# Tuning a nanobody against an archaeal FMN reductase-like protein

The target is an archaeal NADPH-dependent FMN reductase-like domain-containing protein.

Target sequence: MSWTLVIGYSGTGKTLEIISKVLEALKNRETPFIYRSPSQVSPSEFIEAKSLILITPTYLDYMPGELKSMFDRLYYDIYRKVDGKPTSIIVTCGEKESGYECLKSILHIAKMLKLKVIDTKVILEDDTPSFQG

Starting nanobody, numbered sequentially: EVQLVESGGGLVQAGGSLRLSCAASGSTSNILSMGWYRQAPGKQRVVVASITINGSTLYSNSVKGRFTISRDNAKNTVYLQMNSLKPEDTAVYYCWLITLDARDYWGQGTQVTVSS

Modelled complex:
């Protein structure tokens, strides 16, 4: 069975709005999914999912500490078990430069895990996002 | 606010079957997906099965072929038929749902114990 793991950290209303639109798009495309906050993700769910979507705000030019803690907790359980897994990353931010730095922090870990990053978006908090079904 | 009420747990011998039910009430418009998670002693809570409002299903690898999730759209009720139960299926089973505004809701949990 092919299903998507959506990992969302919502510190602001914009990030929550983005999460909601992603989940609705998956439902409309009839894609099975589960949704987890970073603290809820298990190694088995990360490994078993066919694809990943990470959705996060930018905190201090970096990923939020709770997202980093998820990676710290999971790393050795999932290392070499998630190579090539399709991964999309969506970052929200107050300024594009900060959002880019947050994205880079996530991409570094994705590279260490050998995830296949297939899409990235950096969305300003005052933008109106558009998501393809 | 959404409330979830689970039923159907219990003690069963290995190879047996149980059927779990979960009814959603309250502000139930905009449900996107409903499902079941379980937590074994000392383990994290993990997905067992889920079903979207449109009927698309997922199963964890450990339960594929043995468990079936289904939904009664009119009653906002989700069911988990659990067949060929194994001691490894022993856990507290939690009903779960998520709504369009990305809020998720959890039941109180029902114990399933599979004896050998």
């Amino acid at each position: 069975m092919s299903w998507t793991l959506v990992i969302g950290y919502s510190g602001t209303g914009k990030t929550l709005e983005i999460i909601s639109k992603v989940l609705e798009a998956l439902k409309n495309r009839e894609t099975p999914f589960i949704y987890r906050s970073p603290s809820q993700v298990s190694p088995s769910e990360f490994i078993e999912a066919k694809s990943l979507i990470l959705i996060t705000p930018t905190y201090l030019d970096y990923m939020p500490g709770e997202l980093k803690s998820m990676f710290d907790r999971l790393y050795y359980d999932i290392y070499r078990k998630v190579d090539g897994k399709p991964t999309s990353i969506i970052v929200t931010c107050g300024e594009k430069e900060s959002g880019y730095e947050c994205l880079k922090s996530i991409l570094h870990i994705a590279k260490m895990l050998k995830l296949k990053v297939i899409d990235t978006k950096v969305i300003l908090e005052d933008d109106t996002p558009s998501f393809q079904g | 606010e959404v409330q979830l009420v689970e039923s159907g747990g219990g003690l069963v011998q290995a190879g047996g079957s149980l059927r779990l039910s979960c009814a959603a009430s309250g502000s139930t418009s905009n449900i996107l997906s409903m499902g079941w998670y379980r937590q074994a002693p000392g383990k994290q809570r993990v997905v067992v099965a889920s079903i979207t409002i449109n009927g698309s299903t997922l199963y964890s690898n450990s339960v594929k072929g043995r468990f079936t999730i289904s939904r009664d759209n009119a009653k906002n009720t989700v069911y988990l038929q659990m067949n060929s139960l194994k001691p490894e299926d022993t856990a507290v089973y939690y009903c779960w749902l998520i709504t369009l505004d990305a809020r998720d809701y959890w039941g109180q949990g029902t114990q399933v114990t599979v004896s050998s």

All structures and binding effects described here are computed predictions, and none has been measured.

## The CDR loops and the target's helix and strand

Trial 1 changes the binder's Asp101 to Ser and Ala102 to Gly in CDR3. Asp101 grazes target Leu16 and Ser20, while Ala102 rests against Ile19 on the same helix. The pair is predicted to impair binding severely. No reliable pose emerges, possibly because glycine removes a small hydrophobic contact and loosens the loop.

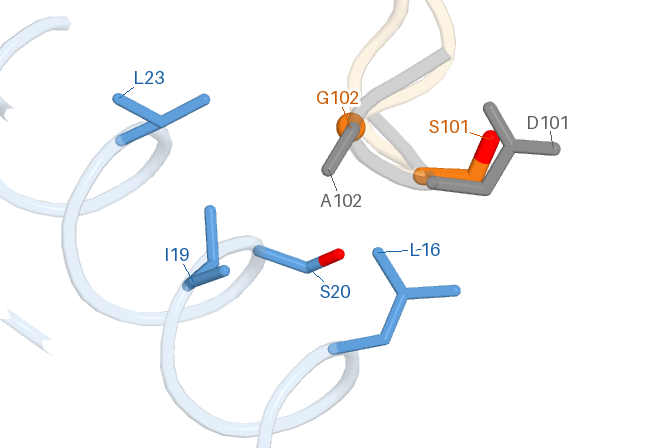
Asp101 to Ser and Ala102 to Gly overlaid on the parent pose near target Leu16, Ile19 and Ser20, with old side chains gray, new ones orange and target residues blue. In every panel, a dashed line is a polar contact in that particular model; some don't hold up in repeat predictions, and the text doesn't count them.

Trial 2 takes Thr57 to Asp in CDR2 and Asp104 to Phe in CDR3. The threonine brushes target Met1 and Pro32, and the aspartate brushes Gln40. This variant underperforms badly in silico. It cannot be placed with confidence, and such faint original contacts do not explain the loss.

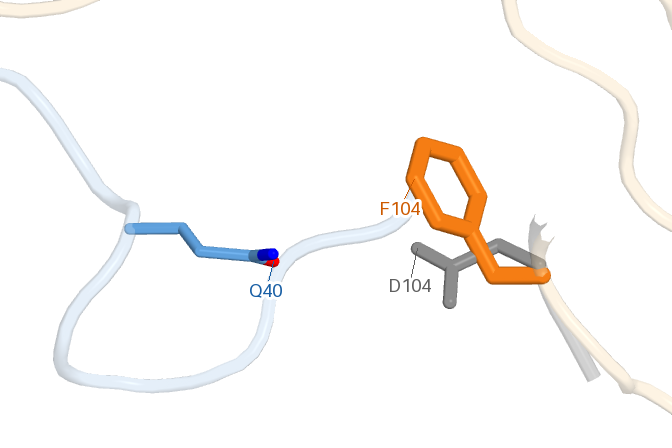
Asp104 to Phe overlaid on the parent pose beside target Gln40.

Trial 3 changes Thr52 to Lys and Leu58 to Met in CDR2. Both original residues lie against target Phe33, and Leu58 also meets Trp3, Pro32 and Ile34. By the model, the variant is far less likely to bind. Its pose is uncertain; a long, charged lysine may fit poorly against the aromatic ring.

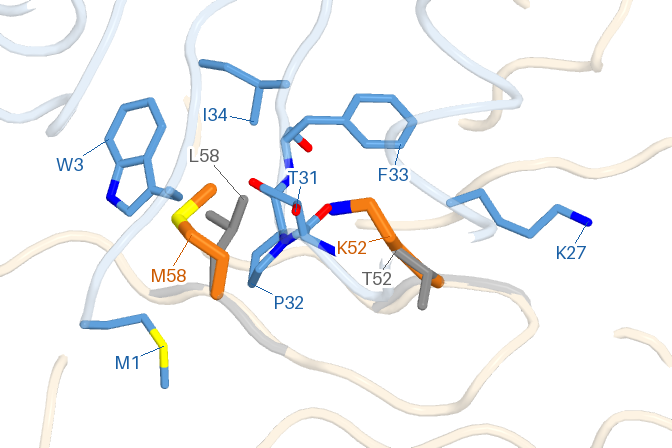
Thr52 to Lys and Leu58 to Met overlaid on the parent pose around target Trp3, Pro32, Phe33 and Ile34.

Trial 4 swaps isomers: Leu32 to Ile in CDR1 and Ile53 to Leu in CDR2. Both originals contact target Lys27, with Leu32 also reaching Leu23. The swaps are expected to reduce affinity sharply. No dependable complex results, which suggests that side-chain branching matters beside this helix even when hydrophobicity is preserved.

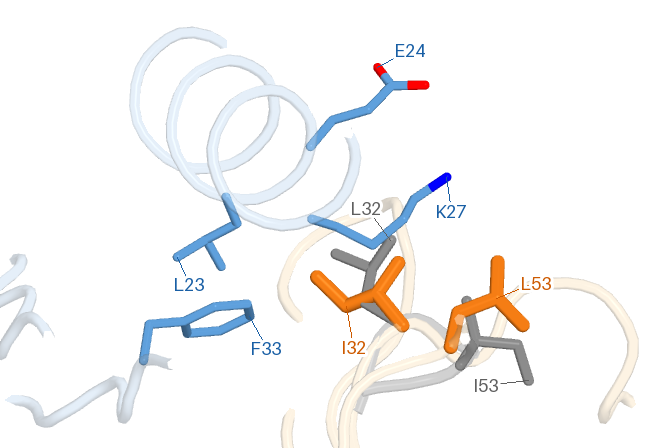
Leu32 to Ile and Ile53 to Leu overlaid on the parent pose near target Leu23 and Lys27.

Trial 5 combines Ser50 to Asp, Ile53 to Val and Tyr59 to Ile in CDR2. Ser50 skims target Phe33 and Ile34, Ile53 leans on Lys27, and Tyr59 grazes Trp3. Predicted binding falls steeply. There is no trustworthy pose, but burying a carboxylate beside hydrophobic strand residues is one plausible cost.

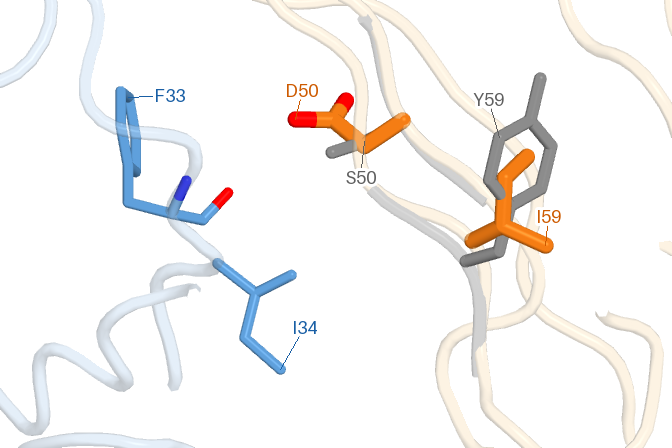
Ser50 to Asp and Tyr59 to Ile overlaid on the parent pose with target Phe33 and Ile34.

Trial 6 changes the binder's Thr57 to Ile and Leu100 to His. Thr57 lightly touches target Met1 and Pro32; Leu100 lies against target Glu24 and hydrogen-bonds through its backbone to Ser20. The variant greatly underperforms in silico, so the starting design remains the parent sequence. Without a settled pose, the cause is unclear.

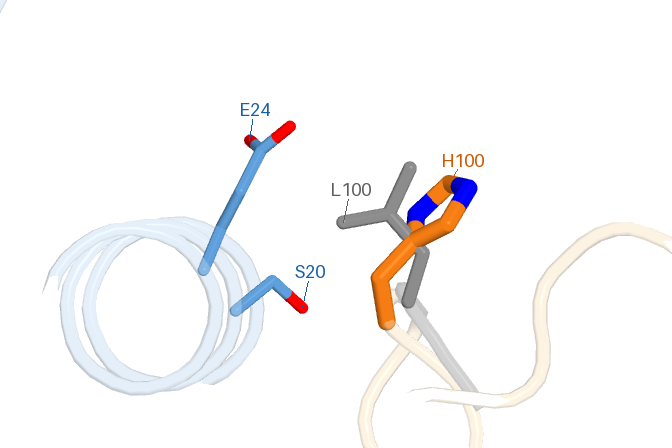
Leu100 to His overlaid on the parent pose beside target Ser20 and Glu24.

## Around target Lys27, Phe33 and Tyr35

Trial 7 shortens two binder side chains, Ile53 to Ser and Ile98 to Val. Ile53 contacts target Lys27, while Ile98 sits against Leu23, Phe33 and Tyr35. The pair is predicted to improve binding and joins the parent sequence. Ser53 now only grazes Lys27, and Val98 retains the Tyr35 contact. Fewer contacts do not explain a gain, although smaller residues might relieve crowding.

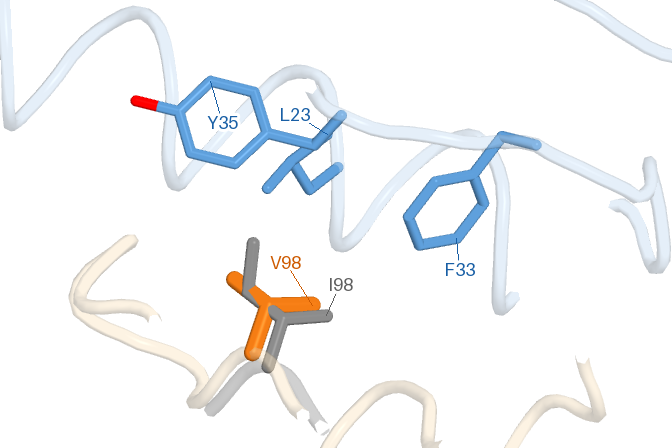
Ile98 to Val beside target Leu23, Phe33 and Tyr35.

Trial 8 changes the binder's Ser33 to Asn, Asp101 to Ser and Asp104 to Gln. Ser33, in CDR1, rests on target Phe33; Asp101 skims Leu16 and Ser20, and Asp104 skims Gln40. These substitutions are expected to enhance affinity greatly, and all are carried forward.

Asn33 adds a hydrogen bond to the backbone of target Phe33, and Gln104 lies against Tyr35. Framework Gln44 gains a bond to the target's Gln40 backbone, while binder Ala102 leaves Ile19. The new amide contacts may help, as may removing two charges that are costly to desolvate. Ser101 also appeared in trial 1, which casts suspicion on the glycine there.

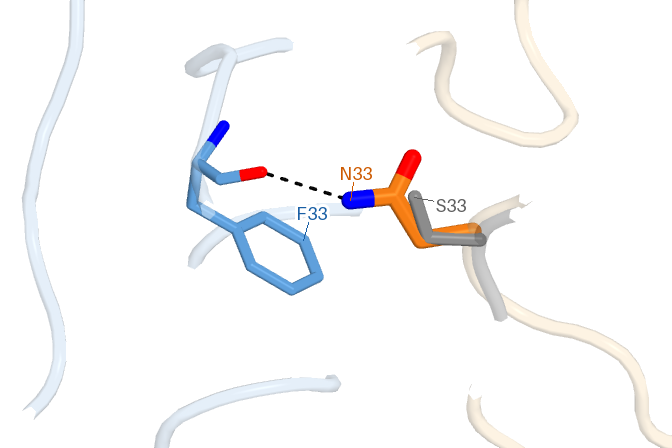
Binder Ser33 to Asn beside target Phe33.

Trial 9 takes Ser53 to Asp and Leu58 to Ile in CDR2. The serine brushes target Lys27, and the leucine covers Trp3, Pro32, Phe33 and Ile34. The model rates this variant much less likely to bind. Asp53 forms a salt bridge with Lys27 and Ile58 keeps the same partners, but binder Asn54 and Gln44 lose hydrogen bonds and Thr52 leaves target Phe33. The salt bridge may come at the expense of how the surrounding interface sits.

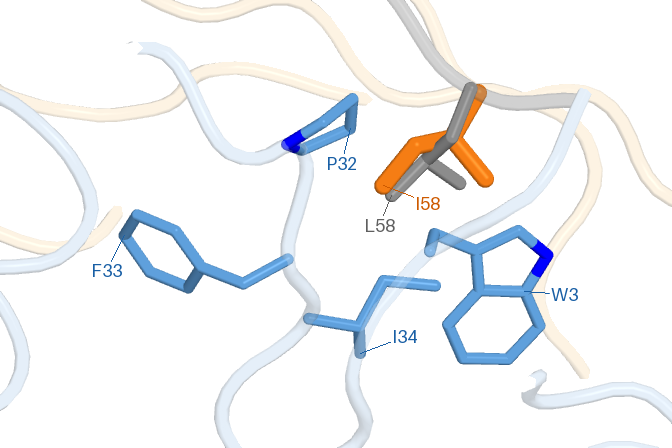
Leu58 to Ile among target Trp3, Pro32, Phe33 and Ile34.

Trial 10 alters every CDR, with Asn33 to Leu, Ser53 to Tyr and Ala102 to Lys. The originals respectively bond to the target's Phe33 backbone, graze Lys27 and rest on Ser20. The set is predicted to impair binding heavily. No convincing pose is found; tyrosine and lysine may be too bulky so near the helix.

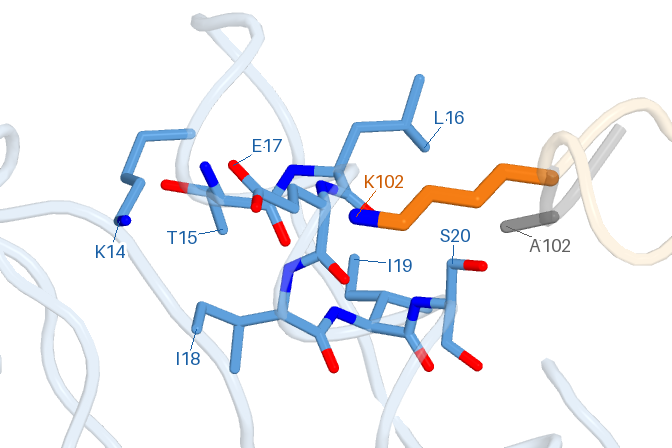
Ala102 to Lys overlaid on the parent pose along target Lys14 through Ser20.

Trial 11 changes the binder's Leu32 to Ile, Ser53 to Arg and Trp96 to Phe. Leu32 contacts target Leu23 and Lys27, Ser53 grazes Lys27, and Trp96 grazes Tyr35. The variant underperforms the parent sequence in silico. Ile32 adds contact with target Phe33, but binder Thr52 loses it, and neither Arg53 nor Phe96 finds a steady partner. Arginine may be repelled by Lys27.

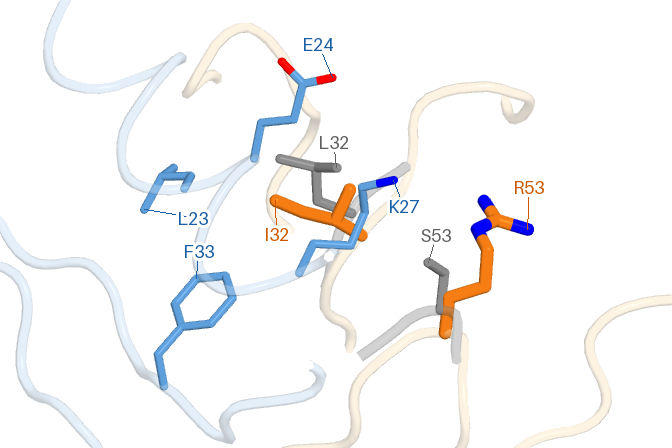
Leu32 to Ile and Ser53 to Arg near target Leu23, Lys27 and Phe33.

Trial 12 takes Ser50 to Tyr and Thr52 to Glu in CDR2. Ser50 skims target Phe33 and Ile34, and Thr52 sits against Phe33. A large reduction in affinity is expected. The binder has no reliable placement. Together with trials 3 and 5, this suggests little tolerance for bulk or charge facing the strand.

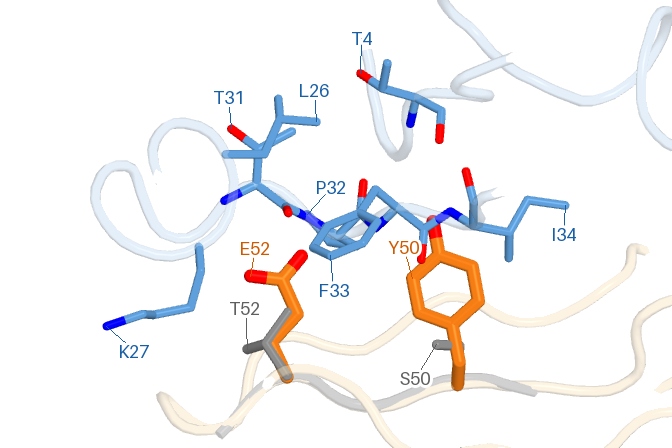
Ser50 to Tyr and Thr52 to Glu overlaid on the parent pose near target Pro32, Phe33 and Ile34.

## The target's N-terminus and the helix at Ser20

Trial 13 changes the binder's Leu58 to Ala and Leu100 to Ser. Leu58 spans target Trp3 and Pro32 through Ile34, while Leu100 contacts Glu24 and bonds through its backbone to Ser20. This variant outperforms in silico and becomes the parent sequence.

Ala58 sits against target Ser2 and Trp3, and binder Tyr59 gains a backbone-to-backbone hydrogen bond with Met1. Ser100 keeps the Ser20 bond, which needs no particular side chain. Binder Leu32 now reaches target Glu24, and Val47 reaches Trp3. Trimming the leucines plausibly lets the surfaces settle closer.

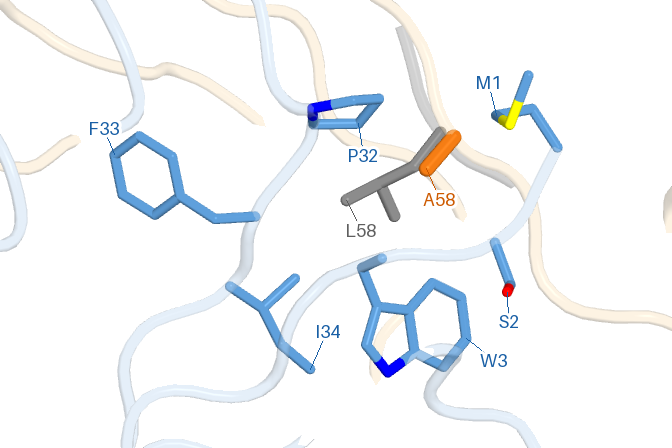
Leu58 to Ala with target Met1, Ser2, Trp3 and Pro32 through Ile34.

Trial 14 combines Val98 to Ser, Ser101 to Asn and Ala102 to Leu in CDR3. In the parent sequence, Val98 contacts target Phe33 and Tyr35, the Ser101 backbone bonds to target Ser20, and Ala102 rests on that same serine. The combination is far less likely to bind, by the model. Leu102 reaches target Leu16, Ile19, Leu23 and Tyr35, but Ser98 has no stable partner, Asn101 merely brushes Leu16, and binder Gln44 loses its bonds to the target backbone. The added packing apparently cannot offset these losses.

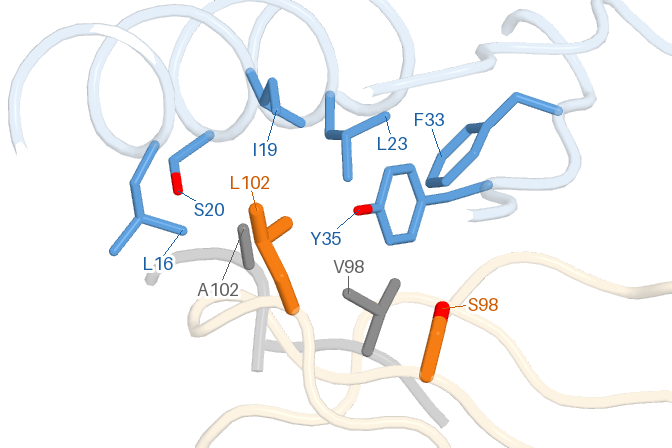
Val98 to Ser and Ala102 to Leu near target Leu16, Ile19, Leu23, Phe33 and Tyr35.

## The backbone and rings of the target strand

Trial 15 returns binder Asn33 to Ser and changes Ser101 to Leu. Asn33 bonds to the target's Phe33 backbone, and Ser101 uses its own backbone to bond to target Ser20. Predicted binding is essentially unchanged, and the parent sequence stays. Ser33 keeps the Phe33 packing without the bond, Leu101 preserves the Ser20 bond, and binder Asn54 gains packing against Lys27. Unless those contacts compensate, the Asn33 bond seems dispensable.

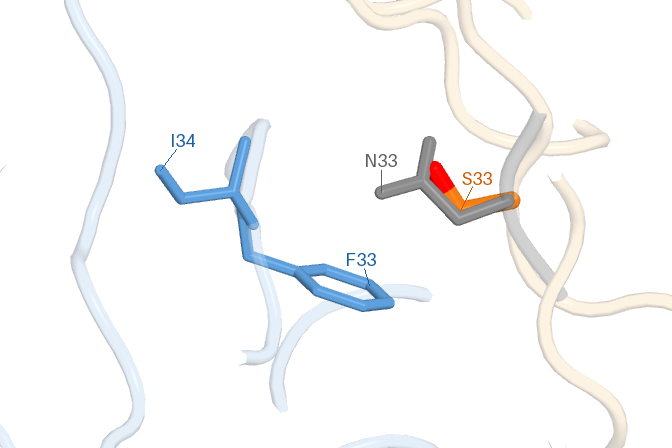
Binder Asn33 to Ser beside target Phe33 and Ile34.

Trial 16 changes the binder's Asn33 to Phe and Tyr59 to Phe. The originals hydrogen-bond to the target backbone at Phe33 and Met1, respectively. The pair is predicted to impair binding strongly. The new ring at 33 still contacts target Phe33, but both bonds disappear, along with those from binder Gln44 and Ser50. Since serine is tolerated at 33, excess bulk seems a likelier cause than losing the amide, though Phe59 may contribute.

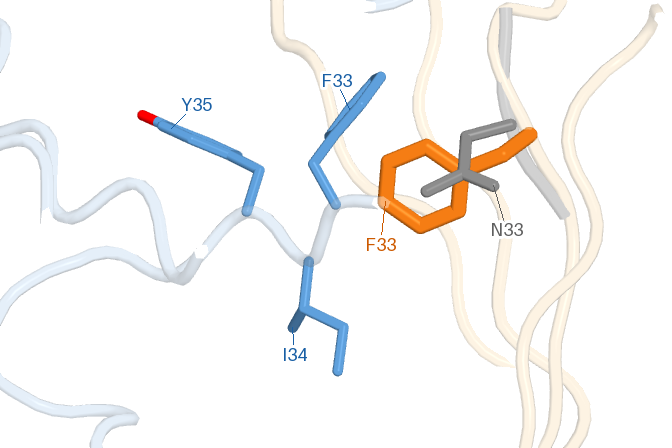
Binder Asn33 to Phe beside target Phe33, Ile34 and Tyr35.

Trial 17 takes the binder's Ser53 to Ile and Val98 to Thr. Ser53 grazes target Lys27, and Val98 touches both Phe33 and Tyr35. These substitutions are expected to reduce affinity and are dropped. Ile53 regains packing against Lys27, but Thr98 holds only Phe33, and binder Gln44 and Ser50 lose their hydrogen bonds. Threonine resembles valine in shape, so its polar hydroxyl may be a poor match for the aromatic patch, although Ile53 could share the blame.

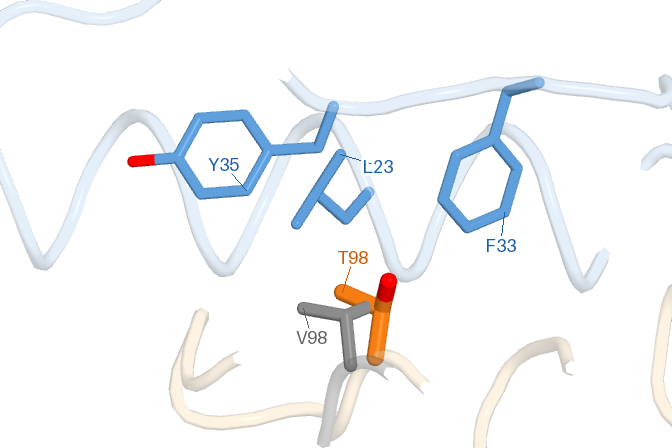
Val98 to Thr beside target Leu23, Phe33 and Tyr35.

## The whole interface

The best design comes from trial 13 and is predicted to bind far better than the start. Its new residues are Asn33, Ser53, Ala58, Val98, Ser100, Ser101 and Gln104, and its interface is modelled with confidence.

Final sequence: EVQLVESGGGLVQAGGSLRLSCAASGSTSNILNMGWYRQAPGKQRVVVASITSNGSTAYSNSVKGRFTISRDNAKNTVYLQMNSLKPEDTAVYYCWLVTSSARQYWGQGTQVTVSS

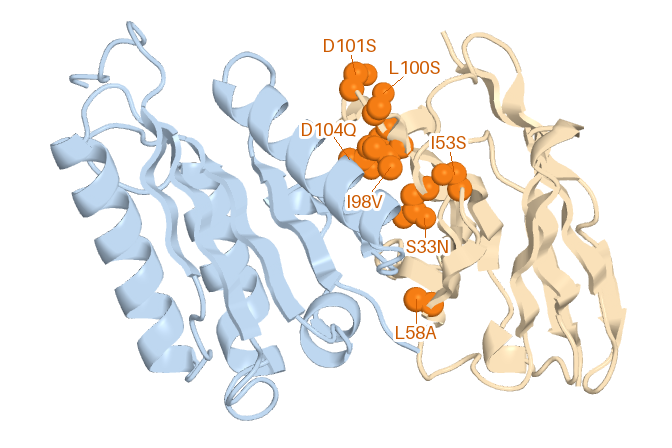
The final complex, with the target pale blue, the binder pale orange and side chains that differ from the start as orange spheres.

The predictions favor modest side chains around the target's Phe33 and Tyr35: a compact hydrophobic valine at binder position 98, Asn or Ser at 33, small uncharged Ser50 and Thr52, and neutral Gln104. Along the target helix they favor binder Leu32, Ser53 and Ala102, with positions 100 and 101 bonding through their backbones to target Ser20. At the target's N-terminus, they favor a small Ala58 beside Tyr59.

The framework also carries the modelled interface. Binder Tyr37 and Arg45 meet target Arg36, Val47 meets Trp3, Ile34 and Glu45, and Asn61 meets Glu48. Binder Gln44 bonds to the backbone of target Gln40 and Val41, a link lost in several underperforming variants.

The predictions disfavor bulk or charge at binder positions 50, 52, 53 and 102, large hydrophobic residues at 33, and polar ones at 98. Because every trial combines substitutions, these preferences remain inferences. Overall, the model favors a close fit that preserves hydrogen bonds to the target backbone over an extra salt bridge or a larger hydrophobic contact.